The target is the IIB component of a Gat-family PTS system from Anaerolineae: MKAISRKVIRVLGVCGAGTVTSTMLAMRVEEVLEEEGIRCRIDEIRPTQVHSTLDTAPVDLIITSSPIPDVEKITVPVINGHPLLSGFGEAETIEEIRKTALKIIADYEAKQK

The starting binder is an antibody Fv: VH: EVQLLESGGDLIQPGGSLRLSCAASGVKISRNAISWVRQAPGKGLEWVSIIIGRGGTYYADSVKGRFTISRDNSKNTLYLQMHSLRAEDTAVYYCARGLLGHDKHVWGKGTTVTVSS VL: DIVMTQSPSFLSASVGDRVTITCRASQGIEDFLAWYQQKPGKAPKLLIQAASKLQSGVPSRFSGSGSGTEFTLTISSLQPEDFATYYCQQSFNFPLTFGQGTKVEIK

A model of the two together, with the target as the first chain:
């Protein structure tokens, strides 16, 4: 599938203690973004690492299956990704990710002009 | 229609090597997490290994260091390379999609490995 | 490793009975639990995922419930074709692990 932009969306996949759930979350997000032709880089991290990661690296989007400490202080979009793992409400979550990622792309492309 | 078909099961002596294949159709193995699961005669199910779409591999402790999971994306085929086979490796080996908690689940019919003198 | 323990290991019941099989995880796994049915000589068939999500094509007499460490599979009215072994499987941590199985026999 042809990419719709040169922008690589930098995503944090946030999952608590589950090693399978962390892997699955990242895989599902990559699948959603690839279907839209969106290039991405996903880093798997624990909830306690979110703020330090935001302080040291650019991040466009956070998908999480676990509560994140002080989530109200986060300025990038945060989407609940648990439905991607459970299947309950999956379609709605996929659509939210899609719309958010397309907006990130659109904002990036507007700045390049 | 998604299908998985295992092959390569055989009768082999202890210490021997064997490679199992899992041919996939209707799904790209490069984009899917596919496991090997085994079942010894009269026993329950035991997860053996998985390769995920990102390329990561994971193994049960009982096979770590002896078994290697791999794939050939151009042939849409998954492999399980088994070395240093033991009697306790005797089982029907299934490849299966969907064990990570969602997606359509597909199991192959299984291929039988017998490790005996 | 997360140990999955099923109860009972064997169950004998009549057609029409309500059957409950339980699965206990050695640590919390949230709702990342699947139930499988396996008939002799066949590959397992997925019935339930995410503790309670019934799979397409599975009869509505099957239901699942639970979260955390305790889960149940219920067959509301046992049918002759439900003779099988049932397994729970957690998908929270590697290694993936199955319960030891529950064999259901129909009188």
């Amino acid at each position: 599938m042809k990419a719709i932009s040169r922008k690589v969306i930098r995503v944090l996949g946030v999952c608590g203690a589950g090693t399978v759930t962390s892997t699955m979350l990242a895989m599902r997000v990559e699948e959603v973004l690839e279907e839209e032709g969106i290039r991405c880089r996903i880093d798997e991290i624990r909830p306690t690492q979110v703020h330090s990661t935001l302080d040291t690296a650019p991040v466009d989007l956070i998908i999480t299956s676990s509560p994140i400490p002080d989530v109200e202080k986060i300025t990038v979009p945060v989407i609940n990704g648990h439905p991607l793992l459970s299947g309950f409400g999956e379609a709605e979550t996929i659509e939210e990710i899609r719309k958010t990622a397309l907006k990130i792309i659109a904002d990036y492309e507007a700045k390049q002009k | 229609e998604v299908q998985l078909l295992e092959s390569g099961g055989d009768l082999i002596q202890p210490g021997g090597s064997l490679r199992l294949s899992c041919a996939a159709s209707g799904v790209k193995i490069s984009r899917n997490a596919i496991s090997w699961v085994r079942q010894a005669p009269g026993k329950g199910l035991e997860w053996v290994s998985i390769i995920i779409g990102r390329g990561g591999t994971y193994y049960a402790d009982s096979v770590k260091g002896r078994f290697t999971i791999s794939r050939d994306n151009s042939k849409n085929t998954l492999y399980l390379q088994m070395h240093s086979l033991r009697a306790e490796d005797t089982a029907v080996y299934y490849c299966a999609r969907g064990l990570l908690g969602h997606d359509k689940h597909v199991w192959g019919k299984g291929t039988t490995v017998t490790v005996s003198s | 490793d997360i140990v999955m323990t099923q109860s009972p290991s064997f169950l004998s019941a009549s057609v029409g009975d309500r059957v409950t099989i339980t699965c206990r995880a050695s640590q919390g796994i949230e709702d990342f639990l699947a139930w499988y049915q396996q008939k002799p000589g066949k590959a397992p068939k997925l019935l339930i995922q995410a503790a309670s999500k019934l799979q397409s094509g599975v009869p509505s007499r099957f239901s699942g419930s639970g979260s955390g460490t305790e889960f149940t599979l219920t067959i509301s009215s046992l049918q002759p074709e439900d003779f099988a072994t049932y397994y729970c499987q957690q998908s929270f941590n590697f290694p993936l692990t199955f319960g030891q199985g529950t064999k259901v026999e129909i009188k």

The site centers on a target helix that presents the nonpolar Val20, Met24 and Met27, then the charged Arg28, Glu30 and Glu34. The Ala17–Gly18 loop precedes it, with a strand bearing Glu44 on one side and the His82–Phe88 stretch on the other.

Numbering is sequential along each chain. Binder residues are marked VH or VL, and unmarked residues belong to the target. Each design makes replacements in the incumbent, the best design so far. None of these binders has been made or tested; all structures and outcomes are computed.

## Design 1

Does VH Leu100Pro/Lys104Arg with VL Asp31Tyr improve the fit to the target?

Result: Yes, predicted binding improves, and this becomes the incumbent. In CDR-L1, VL Tyr31 keeps the aspartate's hydrogen bond to His82 and adds ring packing against His82 and Ser86. Framework residue VL Gln49 gains a hydrogen bond to the Ser86 backbone. In CDR-H3, VH Pro100 gives up most of the leucine's packing on Val20 and Met24, while VH 104 has no steady contact before or after. The tyrosine is a plausible contributor, though its effect is not isolated.

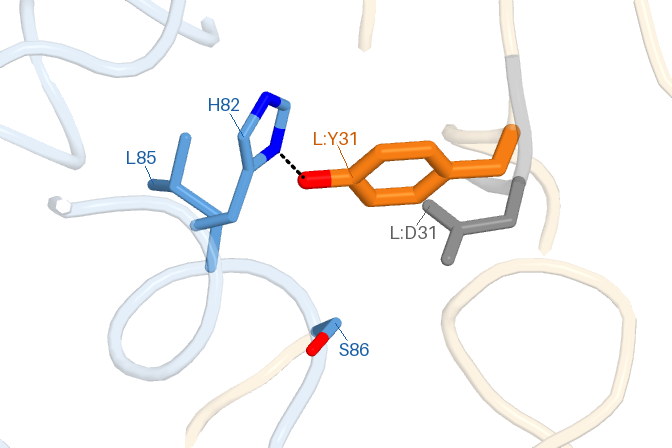
VL Asp31Tyr beside His82, Leu85 and Ser86, with the old side chain gray, the new one orange and target residues blue. Here and below, any dashes link polar atoms that lie close in one sampled model; the discussion ignores those that don't recur across predictions.

## Design 2

True or false: VH Ile52Ser/Arg54Lys would outperform the incumbent.

Result: False, it is predicted to underperform. In CDR-H2, the small VH Ser52 retains contact with Met27 but loses Thr23. VH Lys54 trades the arginine's salt bridges with Glu30 and Glu44 for one with Glu34, which VH Arg31 no longer pairs with. Preserving charge may not be enough, since lysine lacks arginine's broad hydrogen-bonding head.

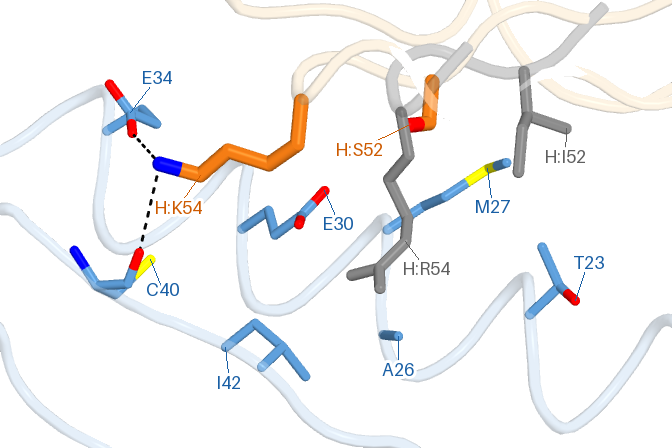
VH Ile52Ser/Arg54Lys near Thr23, Met27, Glu30 and Glu34.

## Design 3

Is it correct to say that VH Ala33Ile with VL Ser91Leu/Asn93Trp outperforms the incumbent?

Result: Incorrect; predicted binding is far worse. In CDR-H1, VH Ile33 adds Met24 to the alanine's contact with Met27. In CDR-L3, VL Leu91 only grazes Val20, much as serine does, and VL Trp93 exchanges hydrogen bonding with Thr19 for packing on Gly18. The VL Gln49 bond to Ser86 also disappears. The larger side chains may shift the fit, but no single culprit emerges.

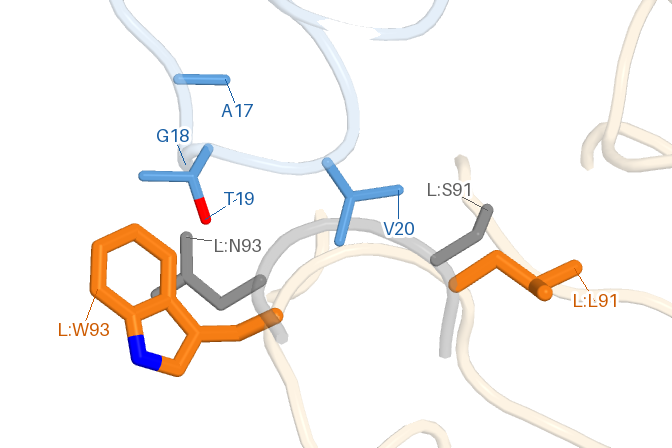
VL Ser91Leu/Asn93Trp beside Ala17, Gly18, Thr19 and Val20.

## Design 4

Would the binder bind better or worse after VH Arg54Phe with VL Phe92Tyr?

Result: Worse, by prediction. VH Phe54 still rests on Glu30, but its ring cannot reproduce the arginine's salt bridges with Glu30 and Glu44 or its hydrogen bond to the Ile42 backbone. VL Tyr92 keeps the backbone bonds to Thr19 and Val20 while its packing shifts from Ala17 toward Thr21. Removing a positive charge from an acidic patch is the likelier cost.

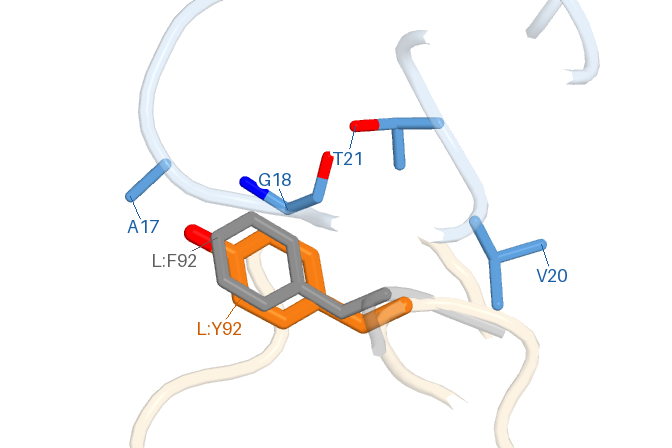
VL Phe92Tyr among Ala17, Gly18, Val20 and Thr21.

## Design 5

Does VH Ile52Trp/Pro100Phe make this a better binder?

Result: No, a far worse one in the prediction. VH Trp52 adds Met24 to the isoleucine's contacts with Thr23 and Met27. VH Phe100 packs on both methionines, where proline only brushes Met24. VH His102 gains Gly87 and Glu90, while VL Gln49 loses its bond to Ser86. These mostly added contacts do not explain the drop, though the large rings may crowd the helix.

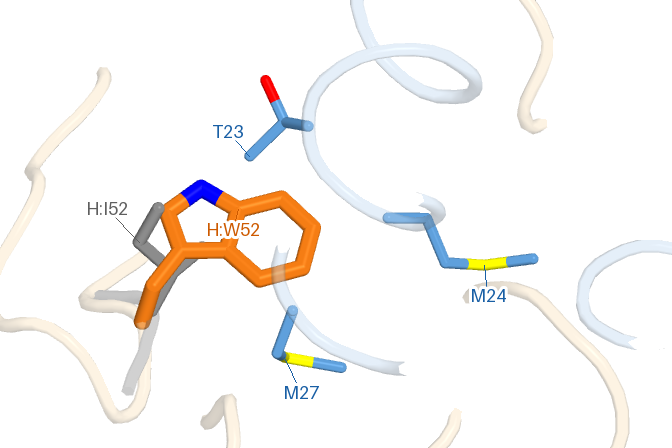
VH Ile52Trp against Thr23, Met24 and Met27.

## Design 6

Does VH Arg31His with VL Phe94Leu improve complementarity with the target?

Result: No, modelled binding worsens sharply. VH His31, shorter and mostly uncharged, loses the salt bridge with Glu34. VL Leu94 still packs on Val20 but loses the phenylalanine's packing and backbone hydrogen bond at Thr19. Nearby, VL Phe92 loses its backbone bonds to Thr19 and Val20, suggesting that the ring at VL 94 helps seat CDR-L3.

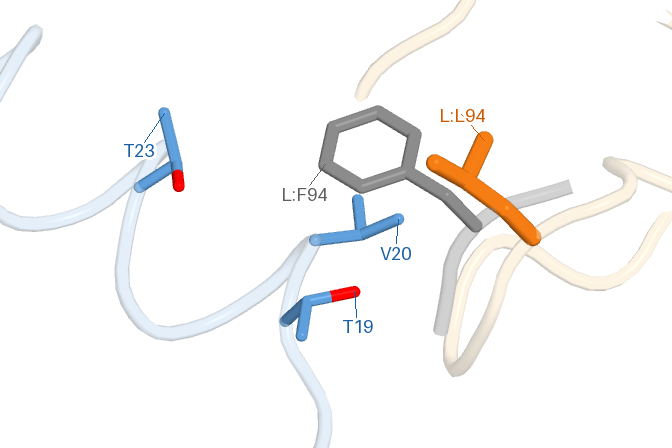
VL Phe94Leu near Thr19, Val20 and Thr23.

## Design 7

True or false: VL Ser91Trp/Phe92Tyr would bind better than the incumbent.

Result: False, the two are predicted to roughly tie, and the incumbent stays. VL Trp91 packs on Val20, Met24 and Leu85, whereas serine only skims Val20 and Thr21. VL Tyr92 preserves the phenylalanine's packing and backbone bonds. Bulk at VL 91 thus seems tolerated without an evident gain. The tie also points toward VH Arg54Phe as the problem in Design 4.

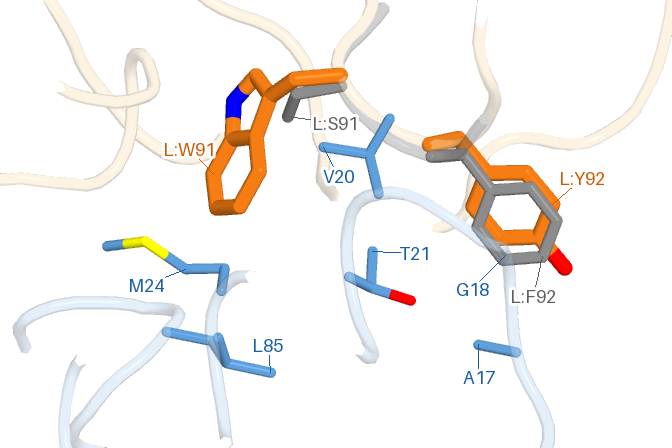
VL Ser91Trp/Phe92Tyr near Ala17, Gly18, Val20, Met24 and Leu85.

## Design 8

Is it correct to say that VH Arg31Asp with VL Ser91Leu/Phe94Ile beats the incumbent?

Result: Incorrect; it is predicted to fall far short. The complex cannot be modelled reliably, so the new contacts are unknown. VH Asp31 puts a negative charge where arginine pairs with Glu34, and VL Ile94 removes the ring lying on Thr19 and Val20. Either could be costly, and VL Leu91, replacing a serine with little contact, cannot be ruled out.

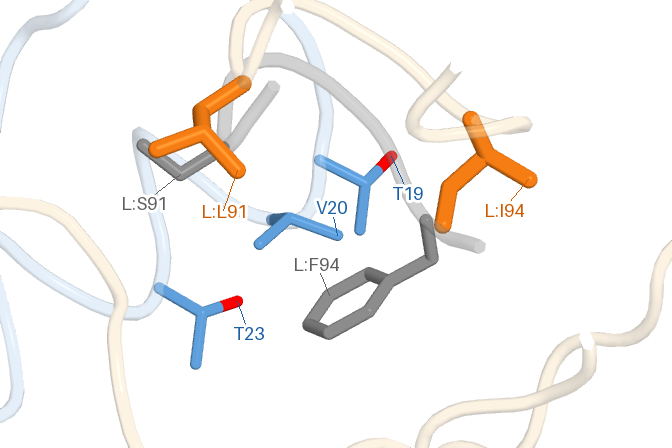
VL Ser91Leu/Phe94Ile with Thr19, Val20 and Thr23.

## Design 9

Would binding be better or worse after VL Phe32Tyr/Gln49Glu?

Result: Much worse, according to the prediction. VL Tyr32 keeps the phenylalanine's packing on Thr21 and Leu85 but loses Met24, and its hydroxyl may suit these largely nonpolar surroundings poorly. VL Glu49 loses the hydrogen bond to the Ser86 backbone, perhaps because a carboxylate cannot donate one as glutamine's amide can. Even conservative-looking replacements can change the chemistry of a contact.

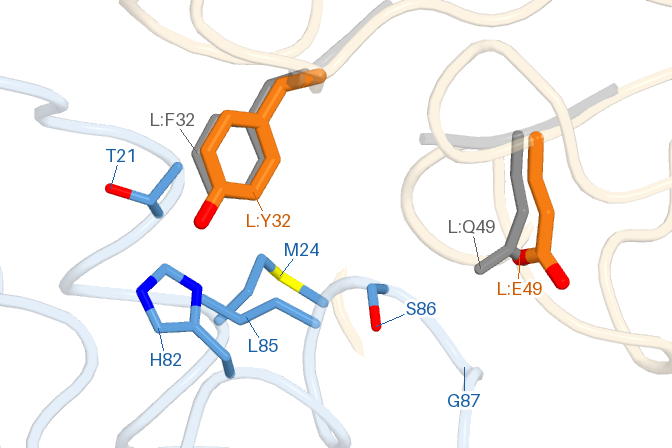
VL Phe32Tyr/Gln49Glu near Thr21, Met24, Leu85 and Ser86.

## Design 10

Does VH Gly53Arg/His102Pro make this a better binder?

Result: Yes, it is predicted to, and it becomes the incumbent. Where glycine only grazes Met27, VH Arg53 reaches Glu34 and forms a salt bridge. VH Pro102 packs on Glu90, replacing the histidine's faint contact with Arg28 and Glu31. The added charge pairing and a stiffer CDR-H3 could each help, even though VH Arg104 now sits close to the like-charged Arg28.

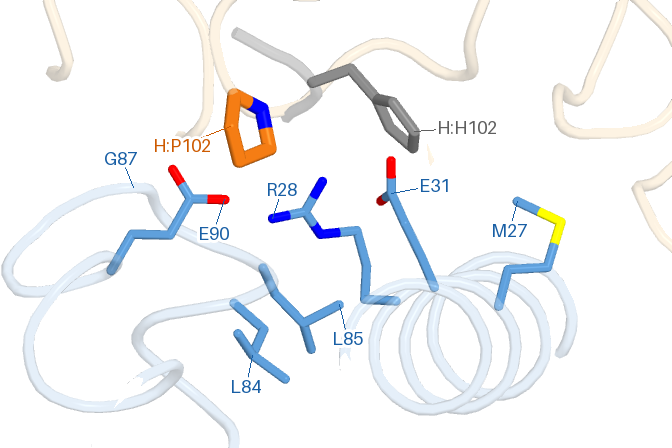
VH His102Pro near Arg28, Glu31, Gly87 and Glu90.

## Design 11

Does VL Tyr31Thr/Lys53Leu improve the fit at the interface?

Result: No, predicted binding worsens. VL Thr31 makes no steady contact, apparently too short to reach His82 and Ser86 as tyrosine does. In CDR-L2, VL Leu53 keeps the lysine's packing on Phe88 but loses Gly87. The VL Gln49 bond to Ser86 goes too, so the hold on this whole stretch seems to loosen.

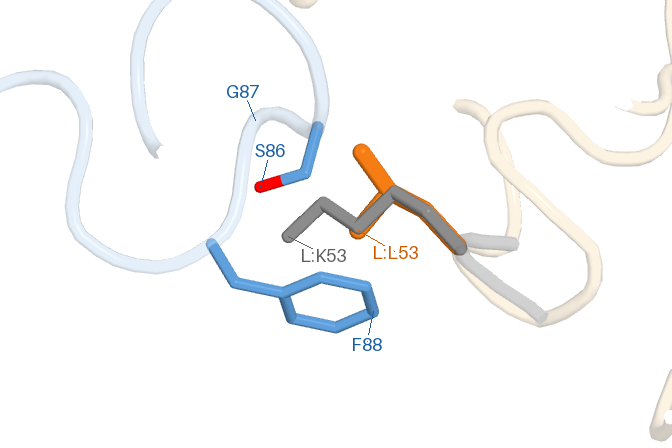
VL Lys53Leu beside Ser86, Gly87 and Phe88.

## Design 12

True or false: VH Arg104Lys with VL Tyr31Asn would outperform the incumbent.

Result: False, it is expected to underperform badly. In the incumbent, VH Arg104 forms a salt bridge with Glu31, which may offset its nearness to Arg28; lysine has no steady contact. VL Asn31 only brushes His82 and Ser86, losing the tyrosine's packing and hydrogen bond. VH Leu99 also leaves Val20 and Met24, and a new salt bridge between VH Asp103 and Arg28 apparently cannot compensate.

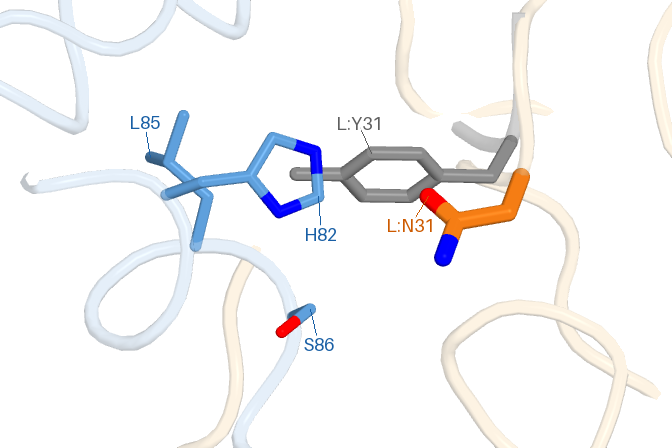
VL Tyr31Asn near His82, Leu85 and Ser86.

## Design 13

Is it correct to say that VL Tyr31Phe/Phe92Asn improves on the incumbent?

Result: Incorrect; computed binding is far worse. VL Phe31 still packs on His82 and Ser86 but has no hydroxyl to bond with His82. VL Asn92 keeps the backbone bonds to Thr19 and Val20 but no longer covers Ala17 and Gly18. Each position retains only part of its role, and either loss could account for the drop.

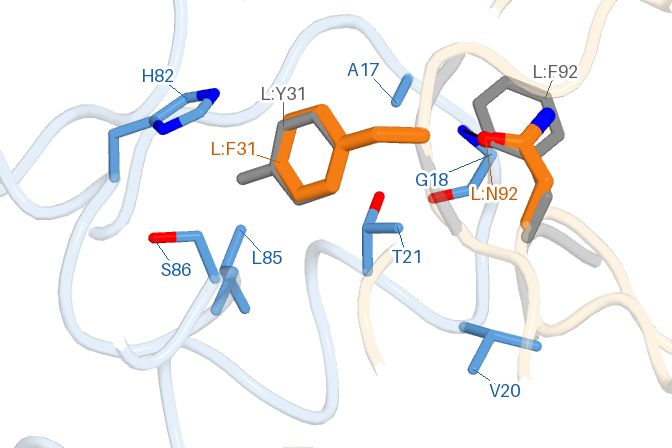
VL Tyr31Phe/Phe92Asn with Ala17, Gly18, His82 and Ser86.

## Design 14

Would the binder bind better or worse after VH Ala33Leu with VL Tyr31Lys?

Result: Worse, the prediction suggests. The flexible VL Lys31 finds no steady contact in place of the tyrosine's hold on His82 and Ser86. VH Leu33 adds Met24 to the alanine's contact with Met27, but VH Leu99 loses Val20 and Met24. A larger side chain at VH 33 may simply compete with its neighbors for the helix.

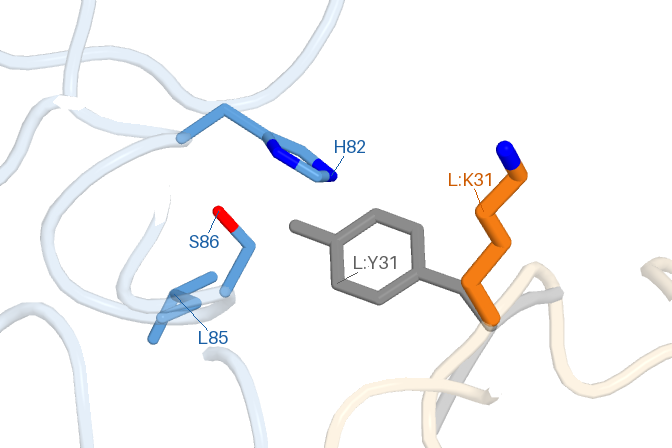
VL Tyr31Lys near His82, Leu85 and Ser86.

## Design 15

Does VH Gly56Arg with VL Asn93Ile make this a better binder?

Result: Yes, predicted binding improves, and this becomes the incumbent. VH Arg56 forms a salt bridge with Glu44, where glycine has no steady contact. VH Arg53 moves from Glu34 to Glu44, also gaining Ala26 and the Ile42 backbone, while VH Arg54 leaves Glu30. VL Ile93 gives up the asparagine's hydrogen bond to Thr19 and only skims Ala17 through Val20, so that bond appears dispensable. The rearranged charge network is the likelier source of the gain, though it is not isolated.

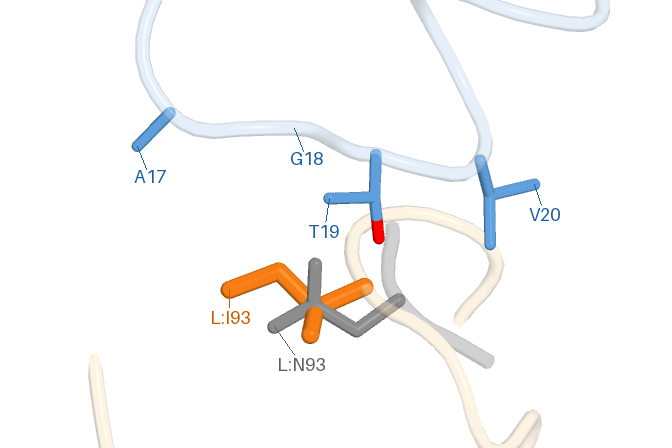
VL Asn93Ile beside Ala17, Gly18, Thr19 and Val20.

## The overall best

Design 15 is predicted to bind far better than the start, with a confidently modelled interface. It carries VH Gly53Arg/Gly56Arg/Leu100Pro/His102Pro/Lys104Arg and VL Asp31Tyr/Asn93Ile.

Its sequence is: VH: EVQLLESGGDLIQPGGSLRLSCAASGVKISRNAISWVRQAPGKGLEWVSIIIRRGRTYYADSVKGRFTISRDNSKNTLYLQMHSLRAEDTAVYYCARGLPGPDRHVWGKGTTVTVSS VL: DIVMTQSPSFLSASVGDRVTITCRASQGIEYFLAWYQQKPGKAPKLLIQAASKLQSGVPSRFSGSGSGTEFTLTISSLQPEDFATYYCQQSFIFPLTFGQGTKVEIK

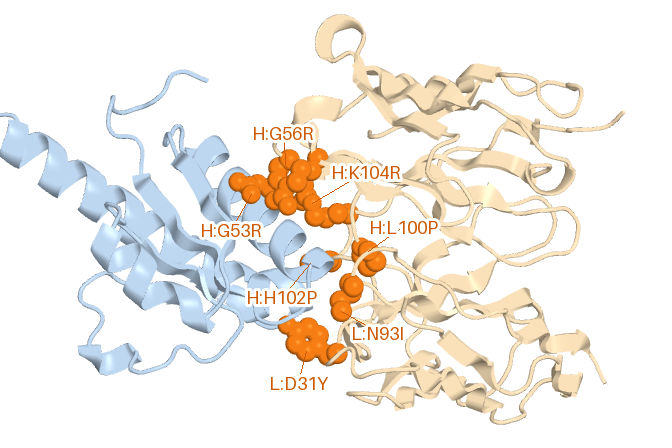
The whole final complex, with the target pale blue, the binder pale orange and side chains that differ from the start as orange spheres.

## What this target wants

Because replacements come in groups, preferences at single positions are inferences.

On the acidic side, the predictions favor arginines. VH Arg31 pairs with Glu34, VH Arg53 with Glu30 and Glu44, VH Arg54 with Asp43, VH Arg56 with Glu44, and VH Arg104 with Glu31. The design tolerates VH Arg54 near Arg41 and VH Arg104 near Arg28.

Over the nonpolar helix face, they favor modest aliphatic side chains: VH Ala33 on Met27, VH Ile52 on Thr23, VH Leu99 on Thr23 and Met24, and VL Leu96 on Val20. Prolines at VH 100 and 102 are compatible with this fit.

At the start of the helix, they favor aromatic rings. VL Phe92 covers Ala17 and Gly18, where tyrosine also seems acceptable, and VL Phe94 covers Thr19 and Val20. Both positions also bond to the target through their backbones.

Along His82–Phe88, they favor VL Tyr31 for its ring and hydroxyl, VL Phe32 against Leu85, the amide of VL Gln49 at the Ser86 backbone, and VL Lys53 over Gly87 and Phe88.

The predictions disfavor designs that replace the arginines at VH 31, 54 or 104, even with lysine at the latter two. They also disfavor designs that enlarge VH 33, crowd VH 52 and 100 with rings, make VL 49 acidic, replace VL Tyr31, or remove the ring at VL 92 or 94. On this target, extra hydrophobic contact alone is a poor guide to predicted binding.